# Nanobody variants against the Streptomyces nickel-type superoxide dismutase maturation protease

Target protease: MRERRVRPVYAVEVTGPSMVPTLYEGDRLFVRNVNGPADVREGDVVVLRHPLQQDLLIVKRAVERREGGWWVLADNPFGPIADSSVFGTVPDELVLARALVRFRPPRELQRSVAGVLSWAASCVRPLSADRSFSRRLRAR

Starting nanobody, numbered sequentially along the chain: QLQLVESGGGLVQAGGSLRLSCTASGSAYAMGWFRQGPGKEREFVAVIFSVGGITYYVDSVKGRFTISRDNAKNTLYLQMNSLKSEDTAVYYCAVVLRNSRPQKYWGKGTRVTVSS

The two are predicted to dock like this:
Amino acid sequence: MRERRVRPVYAVEVTGPSMVPTLYEGDRLFVRNVNGPADVREGDVVVLRHPLQQDLLIVKRAVERREGGWWVLADNPFGPIADSSVFGTVPDELVLARALVRFRPPRELQRSVAGVLSWAASCVRPLSADRSFSRRLRAR
Amino acid sequence: QLQLVESGGGLVQAGGSLRLSCTASGSAYAMGWFRQGPGKEREFVAVIFSVGGITYYVDSVKGRFTISRDNAKNTLYLQMNSLKSEDTAVYYCAVVLRNSRPQKYWGKGTRVTVSS
């Protein structure tokens, strides 16, 4: 059977620090399934099946198109290394979804008006990150 | 080669403050601090990313430690306030030059001892 024609958006919860500063543990990541190779662009945050532990889903940035797949990296190199620098190019079949938006729930007690306003202004963020961050990643 | 020189370690009373410095030439994707206490594994403390100046801390130091960078001086700082005996460790500066190959380059370390 062909994959769903409907492209539902669904939520996954971020665990671990590998995508800091883009995603913090406890963030909700709203994603849509990938239906074909054109659904992923350089700089996208993707949900993928770990190539060496197939029941494990991980979140990484698709930084470079390679033959039949993506070179993916964690945004946080100060955490445990579990990206293409260890397991190589991720085949297209293992790239399951593209992240659209992250929602950051309130973490700390927000008693001030400024604290509530700051949270409200930043709690939802689009993740189409083909900006200067992505360009700096590819520089030289 | 990239050279990392830490300074600012020393003996300090509990509740006191200390500022560590690390001089590193050139631009880097991320810079940060690790520490290794007696009989423990080296642990992450804090990181600052060059894009956006975003910082991240291990929970045990949040609100007490502040990481910062002076790009004009190529110097990374760790301001450590409200120090506790469990903060006693050798503190290491670490740099990742590029995210495409996230090798860490390490300093020699600077010792911090917090007396009660």

Every structure here was predicted, and every judgment of binding was drawn from those predictions rather than from measurement.

## Trial 1: S100→L

The mutation S100→L made the nanobody a better predicted binder and gave the new working design. Serine had only grazed target L73, whereas leucine packed against R61, V63 and L73 in the target's strands. A larger nonpolar side chain probably suited this patch, where even arginine offers a hydrocarbon stem.

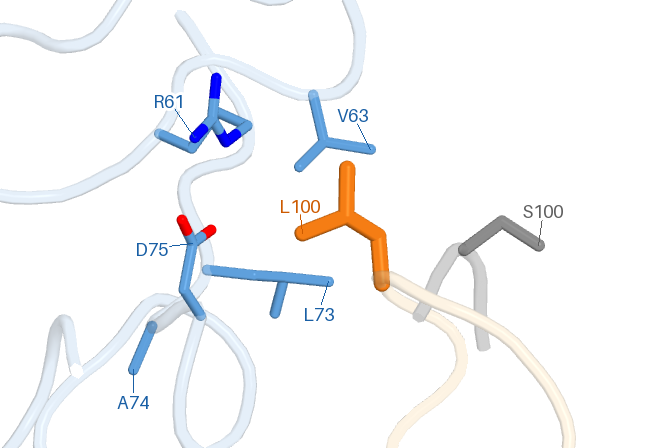
S100→L near target R61, V63 and L73, with the old binder overlaid on the new pose (old side chain gray, new one orange, target residues blue). Each close-up shows one of several predicted models, with close polar atoms joined by dashes; the text follows the consensus of the predictions, so the two can differ.

## Trial 2: L100→G

With L100→G, the variant was a poorer predicted binder than the working design. Glycine, having no side chain, gave up leucine's packing on target R61, V63 and L73 and made no lasting contact. This supported the value of nonpolar bulk here, and L100 stayed.

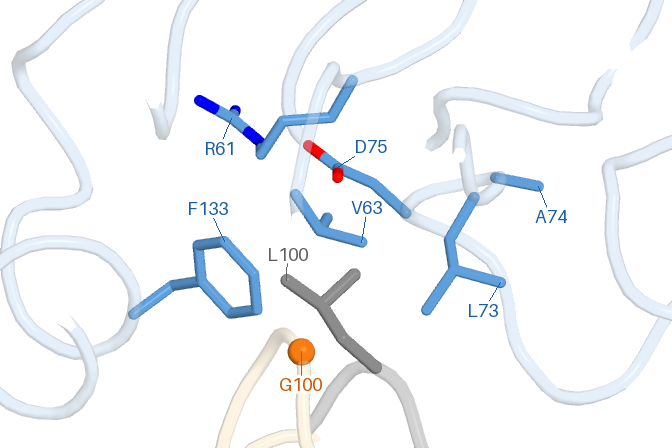
L100→G beside target R61, V63 and L73.

## Trial 3: Y29→R and F49→W

Together, Y29→R and F49→W produced a poorer predicted binder and were dropped. Arginine kept tyrosine's packing on target P77 and hydrogen bond to the D75 backbone, adding another to the A74 backbone. Tryptophan retained phenylalanine's contacts with target V20, P21 and N76 and also reached P77.

Elsewhere, binder Y56 gained target Y24 and binder K104 gained target F78, while binder L100 lost target L73. These changes, mostly gains, did not explain the decline, and neither mutation was tested alone.

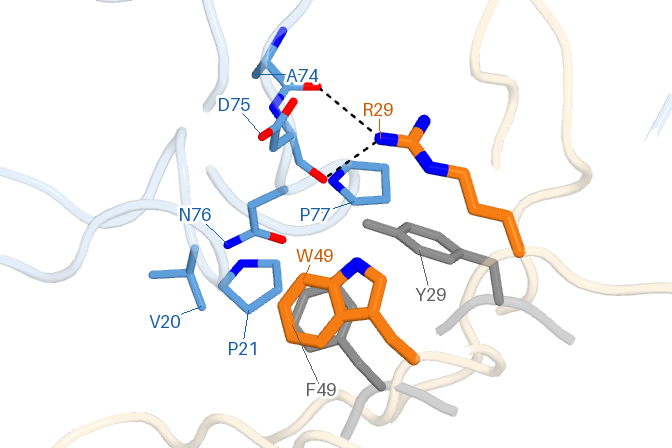
Y29→R and F49→W among target V20, P21, A74, D75, N76 and P77.

## Trial 4: Y56→K

A far poorer predicted binder resulted from Y56→K, so tyrosine remained. Its ring had rested against target loop residues P17 and V20, but the lysine variant could not be placed reliably on the target. A flexible, charged side chain was presumably a poor substitute for a broad ring on this nonpolar surface.

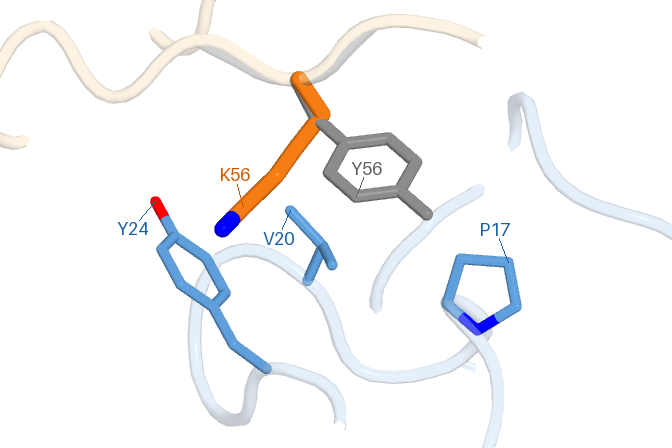
Y56→K overlaid on the earlier pose, with target P17, V20 and Y24.

## Trial 5: A30→W

The A30→W variant was a much poorer predicted binder and was set aside. Alanine had packed against target F78, which binder F34, F44, V47, A94 and V96 also surrounded. With tryptophan, no dependable arrangement of the complex emerged. The bulky ring may have occupied space that target F78 needed.

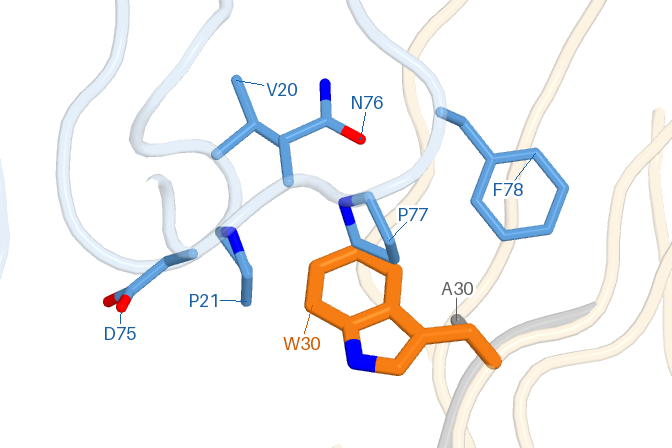
A30→W overlaid on the earlier pose, near target N76, P77 and F78.

## Trial 6: N99→Y

Introducing N99→Y gave a better predicted binder, which became the working design. Asparagine had made no consistent contact. Tyrosine packed against target R61, V63, L73, A74, D75, F133 and L137 and hydrogen-bonded to D75, while binder P102 replaced L100 against target L73. The gain plausibly came from a ring large enough to bridge strand, loop and helix residues, tipped with a hydroxyl suited to a polar partner.

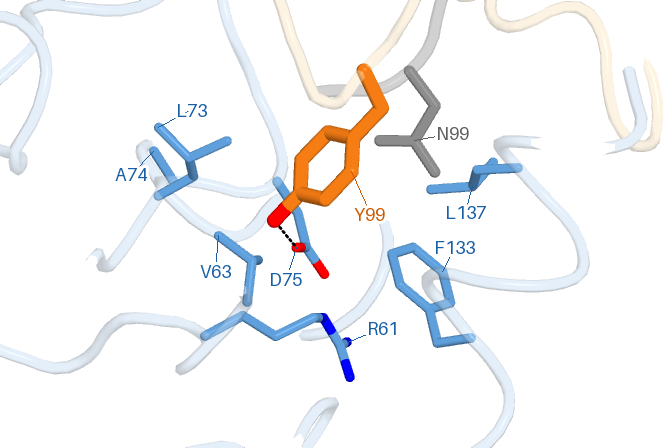
N99→Y among target R61, V63, L73, A74, D75, F133 and L137.

## Trial 7: F49→L

F49→L left the nanobody a far poorer predicted binder and was not kept. Phenylalanine had covered target V20, P21 and N76, while leucine reached only P21, although binder A30 picked up target P77. Hydrophobic character alone seemed insufficient, and the reach and flat shape of the ring probably mattered.

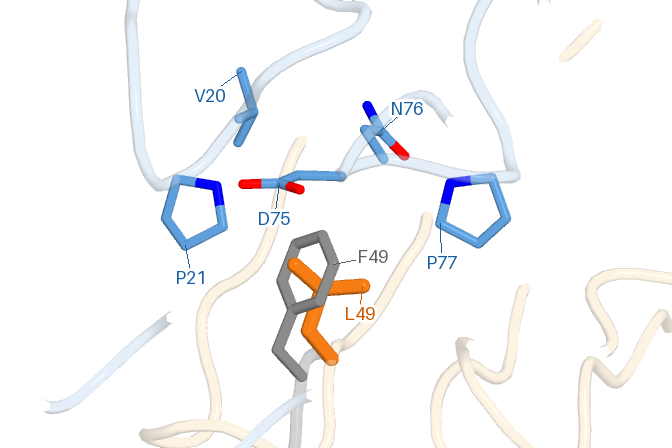
F49→L beside target V20, P21 and N76.

## Trial 8: Y29→K

After Y29→K, the nanobody was a much poorer predicted binder, and the working design stood. Tyrosine had hydrogen-bonded to the backbone of target D75 and packed against P77 and L137. The lysine variant had no trustworthy placement from which to read contacts. Lysine can donate hydrogen bonds, but it probably could not reproduce the ring's packing.

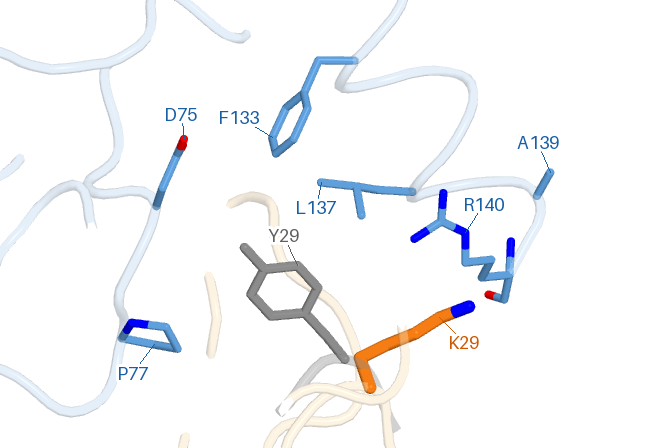
Y29→K overlaid on the earlier pose, with target D75, P77 and L137.

## Trial 9: M31→F and I54→S

The pair M31→F and I54→S yielded a better predicted binder, and both entered the working design. Binder residue 31 only brushed target F78 before and after, and serine lay against target P21 as isoleucine had. The backbone of neighboring binder T55 gained a hydrogen bond to target Y24, while binder P102 lost target L73. The new bond may have helped, but the contributions of the two mutations could not be separated.

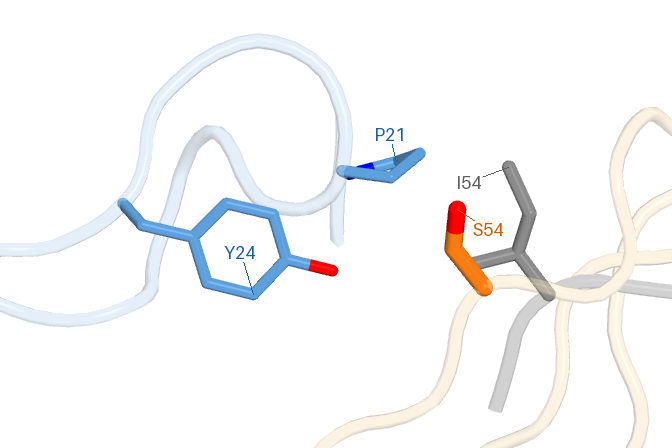
I54→S beside target P21 and Y24.

## Trial 10: A30→E

A30→E made a far poorer predicted binder, so alanine was retained. Where alanine had contacted only target F78, glutamate met V20, Y24 and F78 and hydrogen-bonded to Y24, but the nanobody now sat differently on the target. Taken with the tryptophan result, this suggested that the original fit needed a small residue here. Burying a charge may have added to the cost.

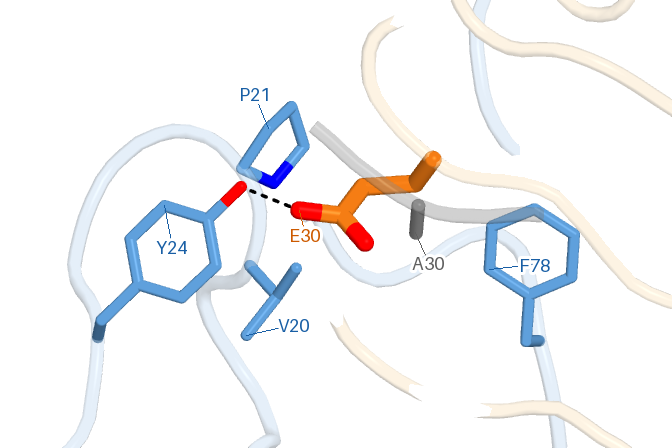
A30→E near target V20, Y24 and F78, with the old binder overlaid on the new pose.

## Trial 11: Y29→N

The nanobody carrying Y29→N was a much poorer predicted binder and was discarded. Tyrosine had bonded to the target D75 backbone and packed against P77, F133 and L137, whereas asparagine held no stable contact. Binder A94 also lost target F78, and binder Y99 lost both its packing and its hydrogen bond with target L73. Asparagine was probably too short to fill this site and steady the surrounding interface.

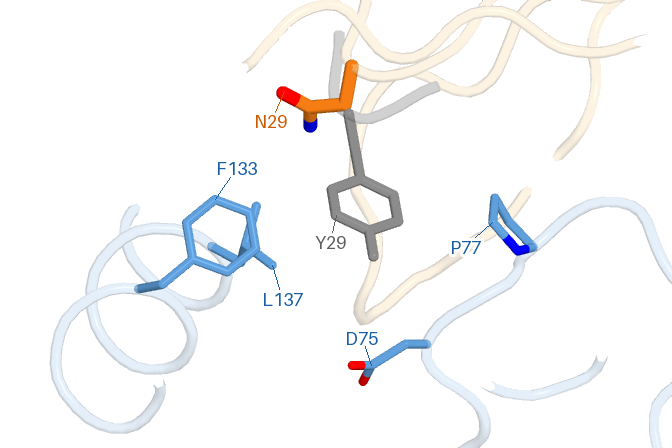
Y29→N with target D75, P77, F133 and L137.

## Trial 12: V95→P and Y99→V

Combining V95→P with Y99→V gave a far poorer predicted binder, and neither was carried forward. Binder V95 had scarcely met target F78, while binder Y99 had packed broadly and hydrogen-bonded to target D75 and the L73 backbone. The variant's position on the target was uncertain. Valine lacks tyrosine's reach and hydroxyl, and proline could have distorted the binder's backbone, so either or both may have been responsible.

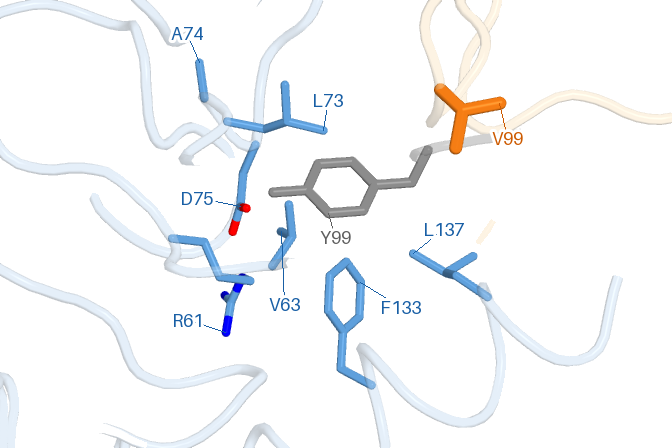
Y99→V overlaid on the earlier pose, among target R61, L73, D75 and F133.

## Trial 13: R98→K

R98→K produced a comparable predicted binder, and the working design kept arginine. That arginine had packed against target R140 despite their shared positive charge, while lysine instead hydrogen-bonded to the R140 backbone. One modest interaction appeared to have been traded for another.

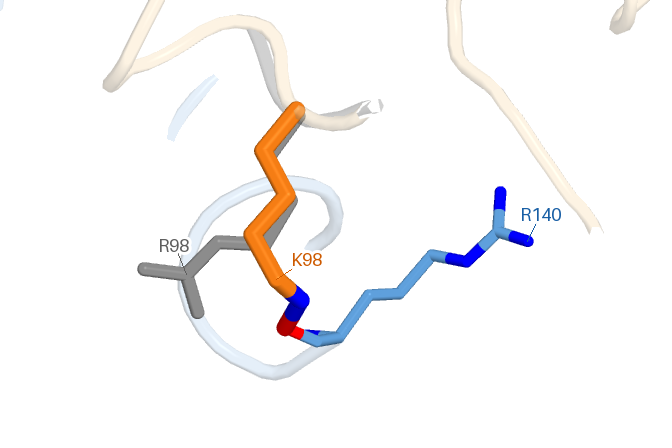
R98→K beside target R140.

## Trial 14: Y99→P

A poorer predicted binder came from Y99→P, and tyrosine stayed. Of tyrosine's partners, proline kept only target F133, losing the hydrogen bonds to D75 and the L73 backbone. Binder S54 and Y56 also lost target P21 and Y24, respectively. Binder L100 gained packing on target R61 and L73, which may have partly offset the missing ring.

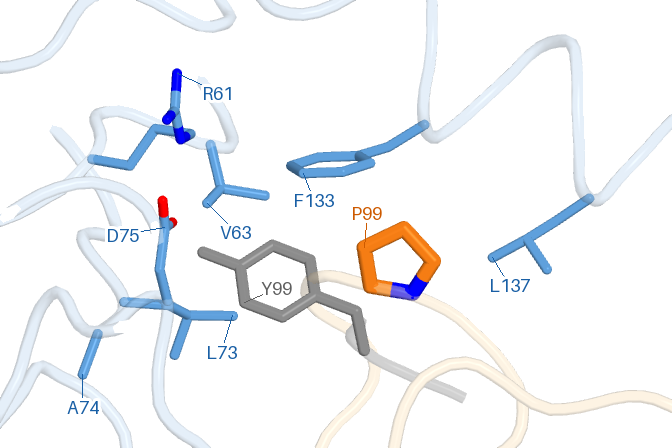
Y99→P among target R61, L73, D75 and F133.

## Trial 15: F31→R and Y56→I

With F31→R and Y56→I, the nanobody was a far poorer predicted binder, and both were rejected. Binder residue 31 still only skimmed target F78. Isoleucine kept tyrosine's contacts with target P17 and V20 but not Y24.

Binder T55 lost its backbone hydrogen bond to target Y24, and binder S54 bonded to that residue while leaving target P21. Binder Y99 lost target V63 but bonded to target R61, which binder L100 also reached. Losing the ring at position 56 or adding a charge at 31 could have caused the decline, but the trial isolated neither.

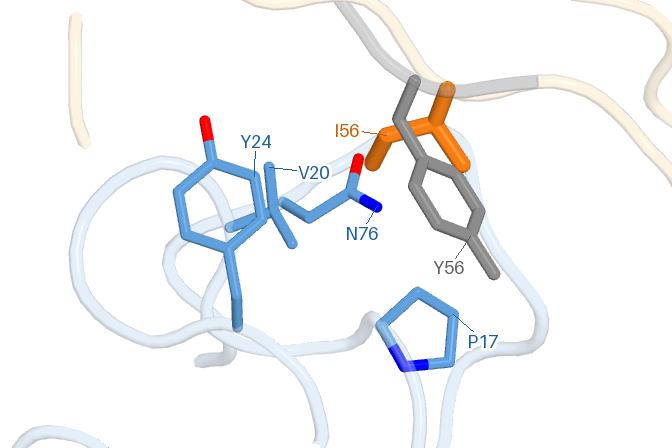
Y56→I beside target P17, V20 and Y24.

## The resulting design

The best design was that of trial 9, carrying M31→F, I54→S, N99→Y and S100→L. It was a far better predicted binder than the start, and its interface was modelled with confidence.

Final nanobody: QLQLVESGGGLVQAGGSLRLSCTASGSAYAFGWFRQGPGKEREFVAVIFSVGGSTYYVDSVKGRFTISRDNAKNTLYLQMNSLKSEDTAVYYCAVVLRYLRPQKYWGKGTRVTVSS

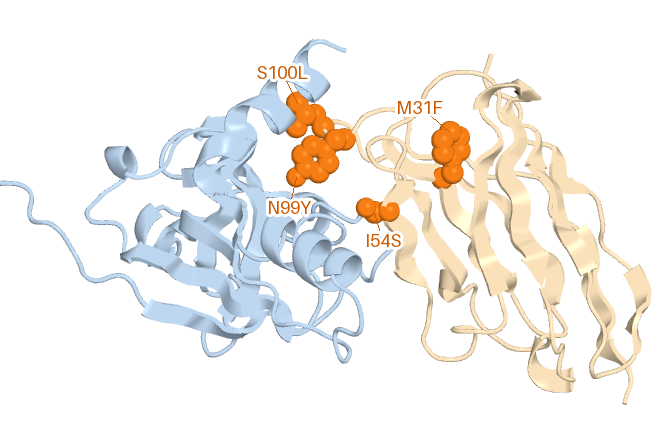
The whole final complex, with the target pale blue, the binder pale orange and side chains that differ from the start as orange spheres.

## What the target wants from a binder

The predictions favored a largely nonpolar cradle for target F78, formed by binder A30, F34, F44, V47, A94 and V96, with binder K104 adding packing and a hydrogen bond to the target P77 backbone. Of these positions only 30 was varied, and small alanine far outperformed tryptophan and glutamate.

Around this cradle, the predictions favored aromatic binder side chains: Y29 against target D75, P77, F133 and L137; F49 against target V20, P21 and N76; and Y56 against target P17, V20 and Y24. Binder Y99 combined broad packing with hydrogen bonds, and leucine was preferred at 100, where it finally lay against target V63 and R138. Binder F31 and S54 were supported only as a pair, and position 98 accepted arginine or lysine.

The changes to avoid in the binder, by these predictions, were bulk or charge at 30, lysine or asparagine at 29, leucine at 49, lysine at 56, and loss of the large side chains at 99 and 100. Extra contacts alone did not ensure a better predicted binder.